Nanobody mutations at the interface with a YHS domain protein

The target is a YHS domain protein from Flavobacteriaceae.

Target sequence: MWMSFEFYGQQEAIYNEQNGFIAKGYDVVSYFEKKPEKGIFNFKVNYKGAHLMFSSQVHLELFNSDPEKYFPQYGGWCAYAMAVSGQKVHVNPKTYEIRDAKLYLFYNRYFDNTYSKWLNENPEKLGLQADKYWDQIKNSL

Starting nanobody (both chains are numbered sequentially, not by an antibody scheme): QVQLVESGGGLVQAGGSLRLSCAASGFTFSSKDMAWYRQAPGKEREWVAAISKDGSRTKYADSVKGRFTISRDNAKNTVYLQMNSLKPEDTAVYYCYVDIYDEYWGQGTQVTVSA

The predicted pose of the binder on its target:
């Protein structure tokens, strides 16, 4: 009884939880300090069904005070894949961008670095495309 | 349903060799990159090697370069890890891995390298 996000991307798995947590357990607040850090189990939150970990009590409290400020775009799915095809793709939590005060995460594994593709293919345009696909995913659920 | 089943692990003396296999089912095998990871007791799971969907590109962790070879047979839906010149520090559970919008792991196969 295991399930692919491809089967659940339309219904249950709106958020990317890798190893059970958004951003594969990285502290989403730490990205805005330009020093992404792994969270620890002592500092956990459930936000609208998504599970997050933080590296400190201060970051946990910052998140709780304004969750939407820190929550990654597109549910934490790869921004490039969302932009080019609307597909939900897992991310490397160390591959990120803060743009216009928003957190974007990217697939970056083995032979493919989608953050490099994002930068080379006009991030502002791709961001608008990803926004459109993400709205379609949210509206279809 | 995606299944990955590893085999070929065992006990071997340092300097020896083992060949791991991973039989894959439940997805279009030839359309996905494949990888091996390992986890020693008390350590985080670490990436070992990856192979592109058509087998034309391979990549290795520094700790295994020149000793391990990843390969695949798309007709048999199988990925292999040939491990040569084994060292005690290679002792771990070895996992086959694929990313199909979700992470899928095999059950693992134990490799133990004695001094």

All structures and effects on binding described here come from computation, not experiment.

The first design carries Y104D, at a CDR3 tyrosine with no stable target contact. The mutation is predicted to be neutral, although the variant cannot be placed confidently on the target. The starting nanobody remains the reference, the best design so far.

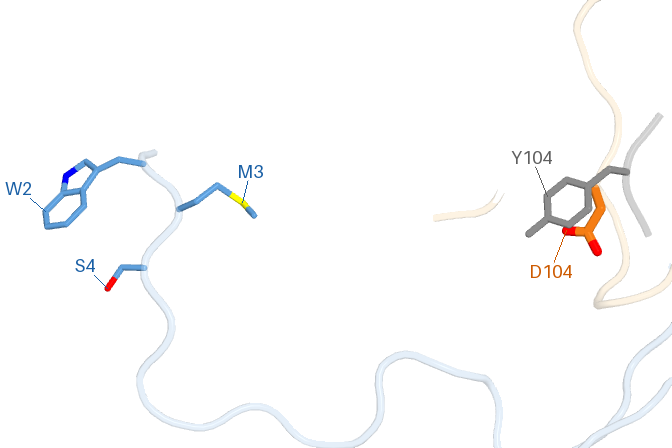
Y104D with target Trp2, Met3 and Ser4 (old side chain gray, new one orange, target residues blue). The close-ups each come from a single predicted structure, whose polar contacts are dashed; the text follows the consensus of the predictions, so the two can differ.

R57Y and D99N replace a CDR2 arginine resting against target Phe111 and a CDR3 aspartate that grazes target His90, Tyr107 and Arg109. The pair is predicted to impair binding and is dropped. No reliable pose emerges to show which mutation is responsible.

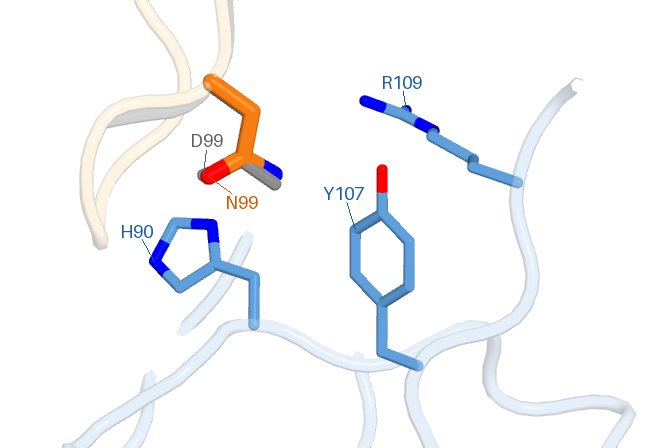
D99N with target His90, Tyr107 and Arg109.

D33F alters a CDR1 aspartate lying against target Phe111, while D102E lengthens a CDR3 side chain touching target His90. This design ranks lower than the reference. Its pose is uncertain, though crowding by either larger residue is possible.

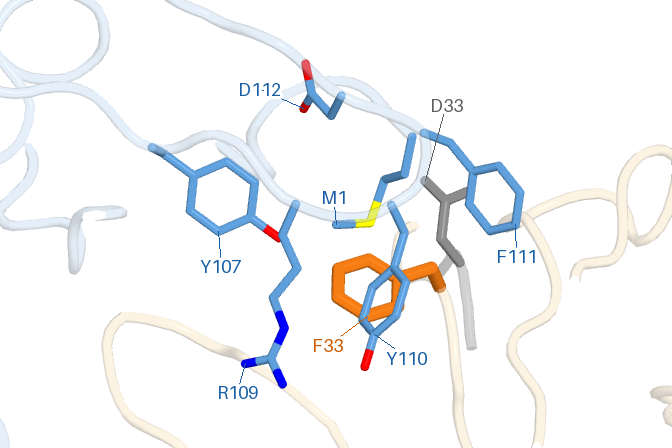
D33F with target Tyr107, Arg109, Tyr110 and Phe111.

Y101G removes a CDR3 ring that hydrogen-bonds to target Gln87 and lies along Gln87, Lys88 and Val89; the residue's backbone also bonds to target His90. The mutation is expected to enhance affinity, and this design becomes the reference. The pose shifts, Gly101 only brushes target Gln18, Asn19 and His90, and framework Tyr37 loses its hydrogen bond to target Arg109. These contacts do not explain the gain, but glycine may let the loop settle with less strain.

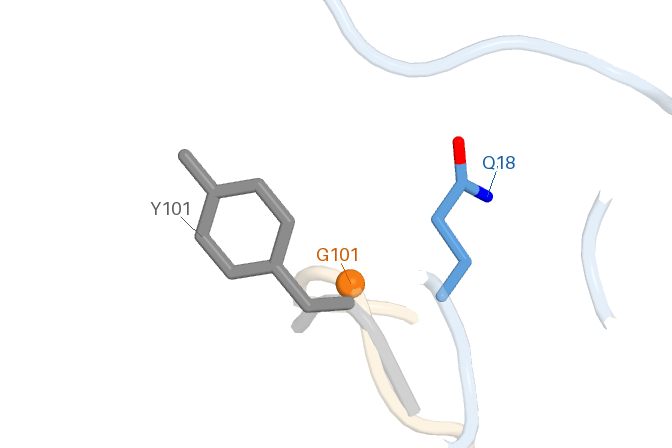
Y101G with target Gln18.

A50G trims a CDR2 alanine that contacts target Tyr110 and Phe111. It is paired with D102G, at an aspartate now hydrogen-bonded to the backbone of target Asn19. Together they are predicted to impair binding severely and are not kept. The model gives no dependable pose; lost contacts and added flexibility could both contribute.

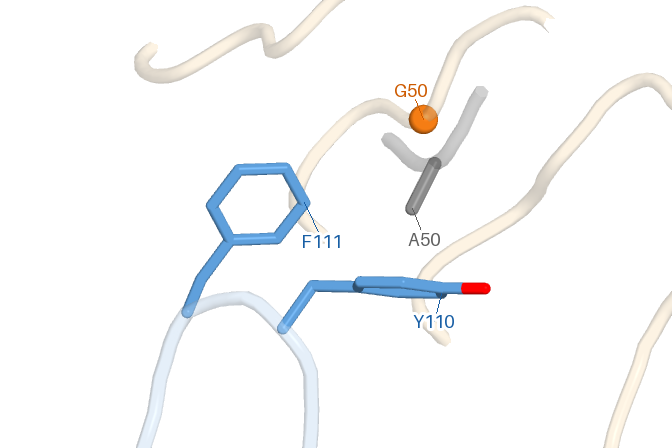
A50G with target Tyr110 and Phe111.

D33Q and A50G change two binder residues touching target Phe111, with Ala50 also meeting target Tyr110. The design ranks far lower, and its placement is unresolved. Both designs containing Gly50 fare badly, suggesting that the alanine methyl fills useful space, although neither isolates it.

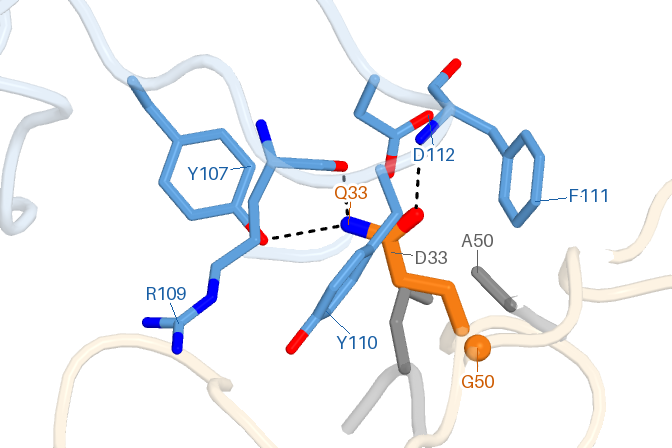
D33Q and A50G with target Tyr107, Arg109, Tyr110, Phe111 and Asp112.

K59W replaces a CDR2 lysine that hydrogen-bonds to the target Tyr110 backbone and leans on Phe111, while D102N alters the aspartate bonded to target Asn19. A large reduction in affinity is expected, so the reference stands. The complex is not modelled confidently. Tryptophan probably cannot reproduce the reach of the lysine amine, but D102N may share the cost.

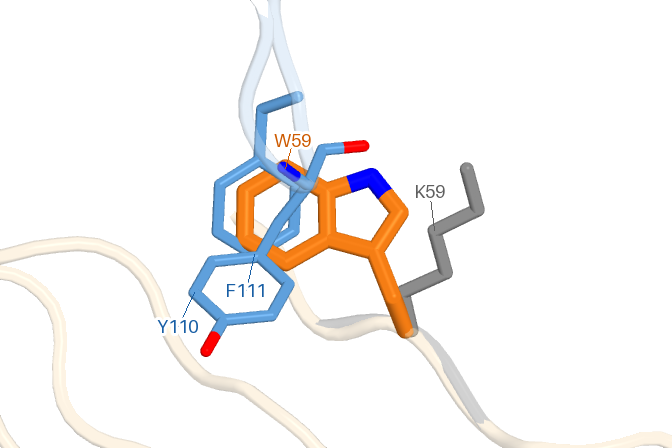
K59W with target Tyr110 and Phe111.

D33P changes the aspartate beside target Phe111, and Y97R replaces a CDR3 tyrosine that lies against and hydrogen-bonds to target Arg109. This combination is predicted to improve binding greatly and joins Y101G in the new reference. In a shifted pose, Pro33 still contacts Phe111, while Arg97 hydrogen-bonds to target Tyr110 and sits against Arg109 despite their like charges. Binder Asp99 gains packing and a hydrogen bond with target Tyr107, and Gly101 pairs backbone to backbone with target His90. Binder Trp47 leaves Tyr110, and binder Glu103 loses a salt bridge to target Lys24. Proline may suit the aromatic surface better than a carboxylate, and arginines can stack, but neither mutation can be credited alone.

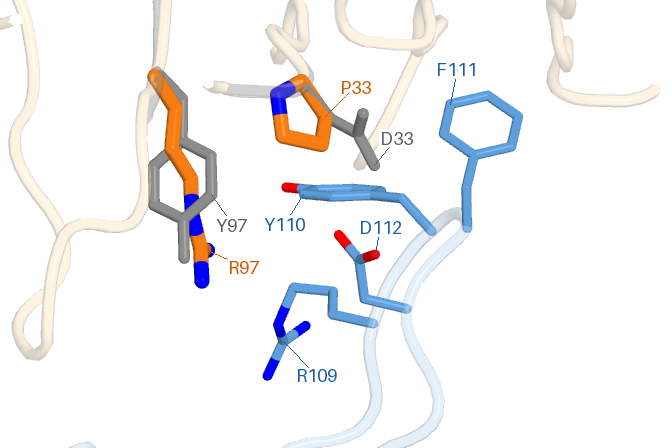
Y97R and D33P with target Arg109, Tyr110, Phe111 and Asp112.

Two CDR3 mutations follow: I100V, at a residue without lasting target contact, and D102V, at an aspartate that now touches and hydrogen-bonds to target His90. The pair is predicted to be beneficial, and both enter the reference. The pose moves again. Val100 still has no steady contact, Val102 rests on His90, and binder Tyr37 regains its bond to target Arg109, while binder Glu103 stops packing against His90. A compact nonpolar group may suit the histidine ring, though the two mutations are not separated.

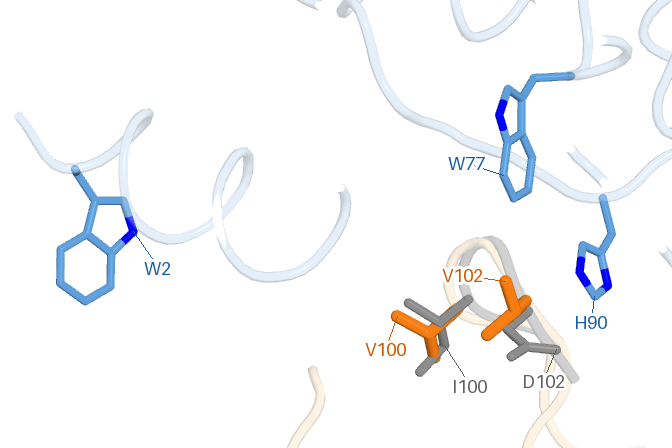
D102V and I100V with target Trp2, Trp77 and His90.

P33W replaces the proline on target Phe111, and R97Y reverts the arginine contacting target Arg109 and Tyr110. The design ranks far below the reference and lacks a reliable pose. Because earlier designs accommodate Tyr97, the bulk of Trp33 is a plausible cause, but losing the arginine may also matter.

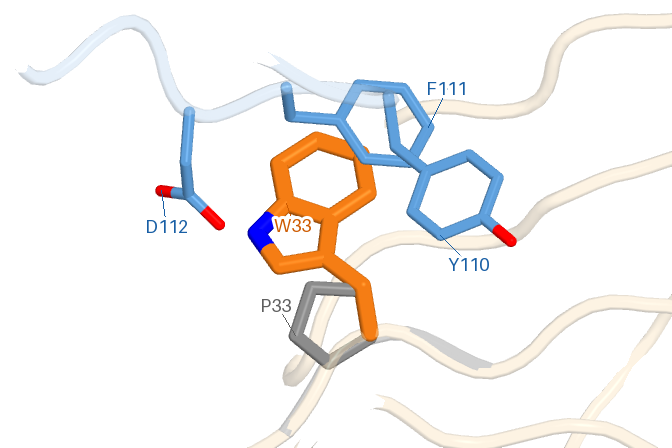
P33W with target Tyr110, Phe111 and Asp112.

R57W alone changes the CDR2 arginine lying against target Phe111. It is predicted to be strongly deleterious, and Arg57 stays. No trustworthy pose is obtained. Together with the earlier R57Y design, this suggests that a flexible, charged chain fits beside Phe111 better than a rigid ring.

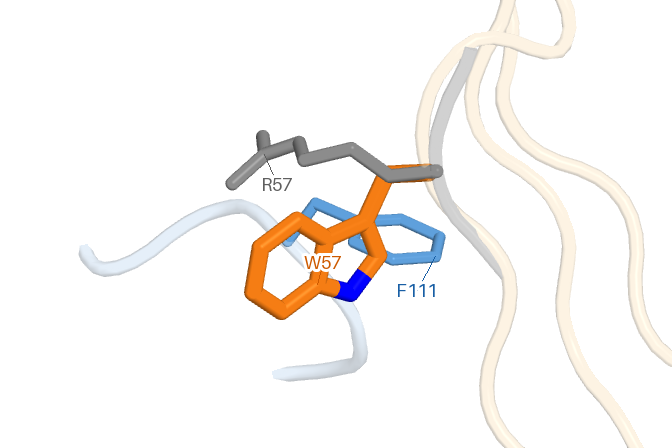
R57W with target Phe111.

A35T enlarges a CDR1 alanine in contact with target Tyr110. Affinity is expected to fall sharply, and the mutation is discarded. The variant's position is uncertain, but the space against the tyrosine is probably too tight for a branched side chain.

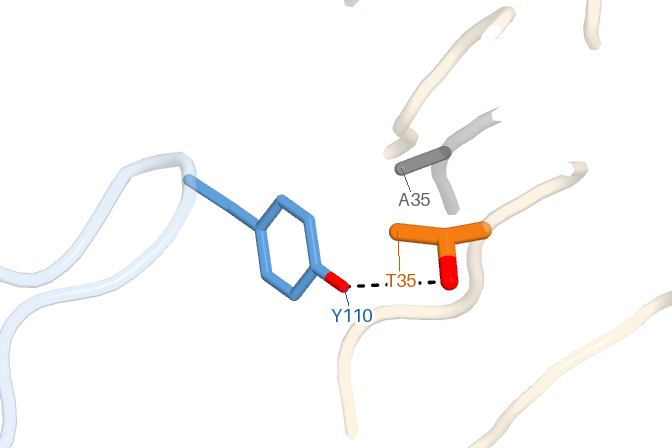
A35T with target Tyr110.

P33L and K59P replace two binder residues touching target Phe111, including the lysine bonded to the target Tyr110 backbone. This design ranks much lower and cannot be positioned with confidence. Proline lacks the lysine amine and may distort the strand, while leucine needs more room than Pro33.

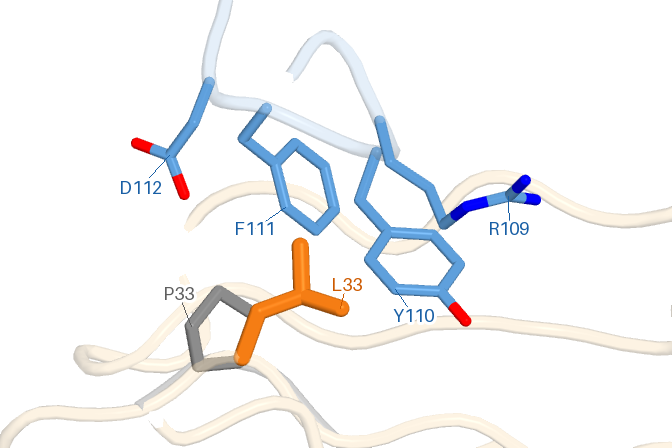
P33L with target Arg109, Tyr110, Phe111 and Asp112.

E103R reverses the charge of a CDR3 glutamate hydrogen-bonded to target His90. The mutation is predicted to impair binding substantially and is not retained. Although no pose is well supported, arginine cannot accept a hydrogen bond as the carboxylate can, and it may be repelled by this basic region of the target.

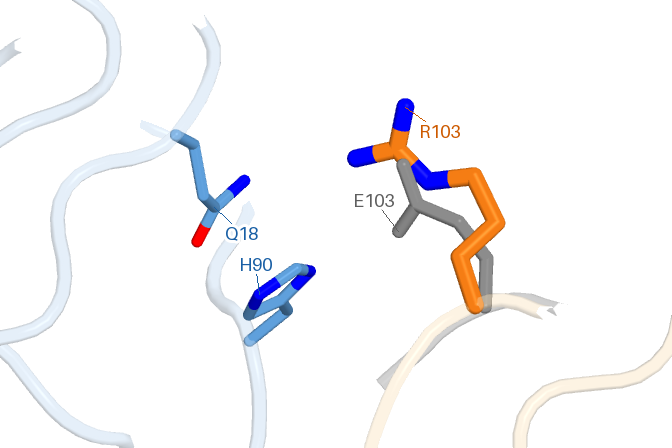
E103R with target Gln18 and His90.

D99S shortens the CDR3 aspartate that lies against and hydrogen-bonds to target Tyr107. The design ranks far lower, leaving the reference unchanged. The nanobody adopts a different pose, with Ser99 only skimming target Phe7, Asp112 and Lys117. The aspartate therefore appears to anchor the loop in a way that the shorter, neutral serine cannot.

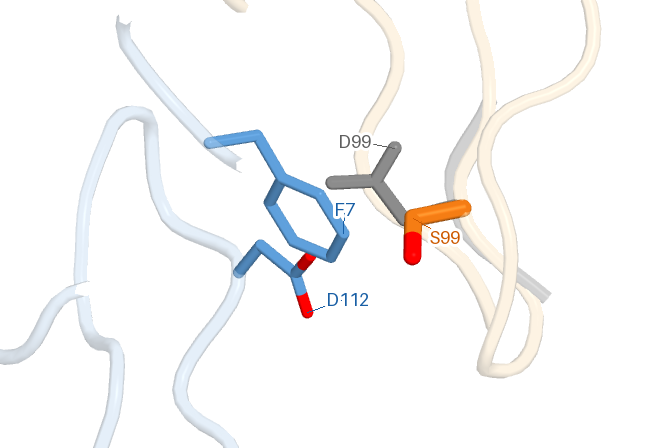
D99S with target Phe7 and Asp112.

A50K and G101I enlarge the alanine against target Tyr110 and Phe111 and the glycine paired with the target His90 backbone. They are expected to reduce affinity greatly, and neither is kept. The binding mode is undetermined. Lysine could crowd the rings, and isoleucine could restrict the CDR3 backbone.

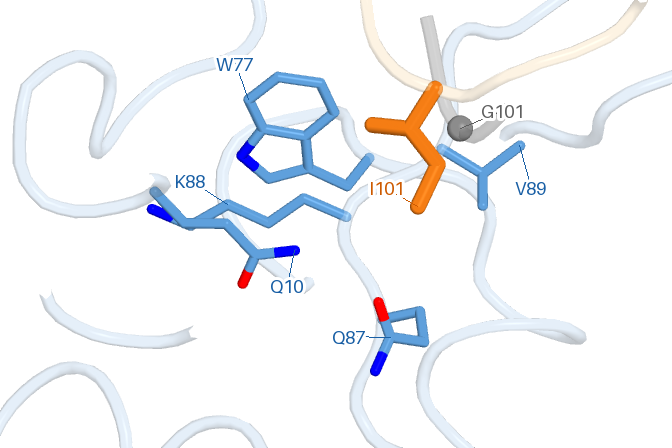
G101I with target Trp77, Gln87, Lys88 and Val89.

R97V and E103Y replace the arginine engaging target Arg109 and Tyr110 and the glutamate bonded to target His90. The combination is predicted to be highly deleterious and yields no credible pose. Loss of either polar interaction could account for this.

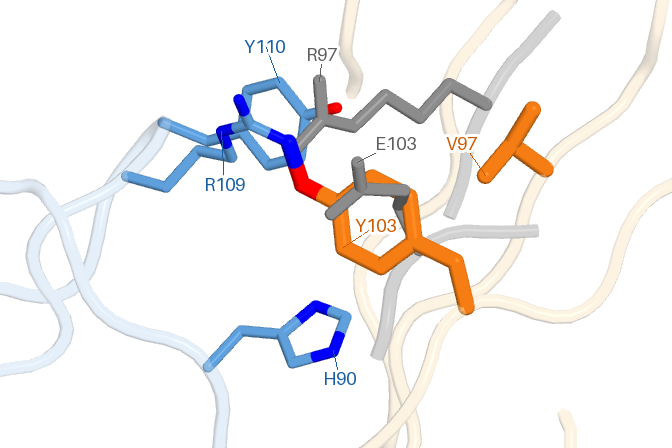
E103Y and R97V with target His90, Arg109 and Tyr110.

The best design overall carries D33P, Y97R, I100V, Y101G and D102V. It ranks far higher than the starting nanobody, and its interface is predicted with confidence.

Final sequence: QVQLVESGGGLVQAGGSLRLSCAASGFTFSSKPMAWYRQAPGKEREWVAAISKDGSRTKYADSVKGRFTISRDNAKNTVYLQMNSLKPEDTAVYYCRVDVGVEYWGQGTQVTVSA

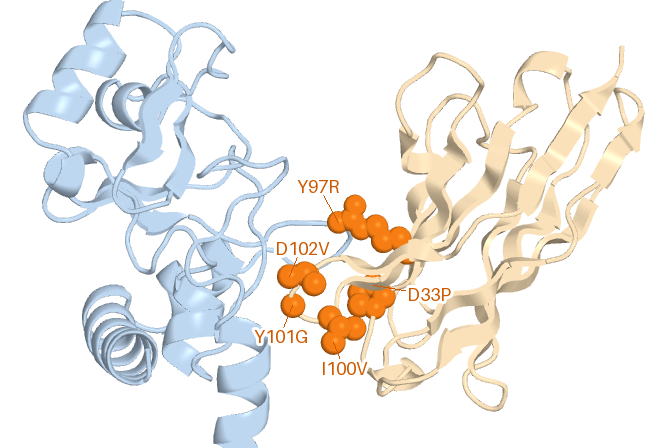
The final complex, with the target pale blue, the nanobody pale orange and side chains that differ from the start as orange spheres.

The predictions favor a binder that fits closely around target loop residues Tyr110 and Phe111. Compact binder residues (Pro33, Ala35, Ala50 and Ser52) meet these rings, flanked by the long, flexible Arg57 and Lys59, with the lysine bonding to the Tyr110 backbone. Binder Tyr37 and Arg97 supply further hydrogen bonds to Tyr110 and contact target Arg109. In CDR3, the favored arrangement has Asp99 bonded to target Tyr107, and a glycine backbone at 101, a small nonpolar side chain at 102 and a carboxylate at 103 engaging target His90.

The clearest changes to avoid, each predicted to be costly on its own, are threonine at binder position 35, tryptophan at 57, serine at 99 and arginine at 103. On evidence from paired mutations only, the predictions also disfavor larger residues at 33, replacing Ala50 or Lys59, and giving up Arg97 or Gly101 once they are in place.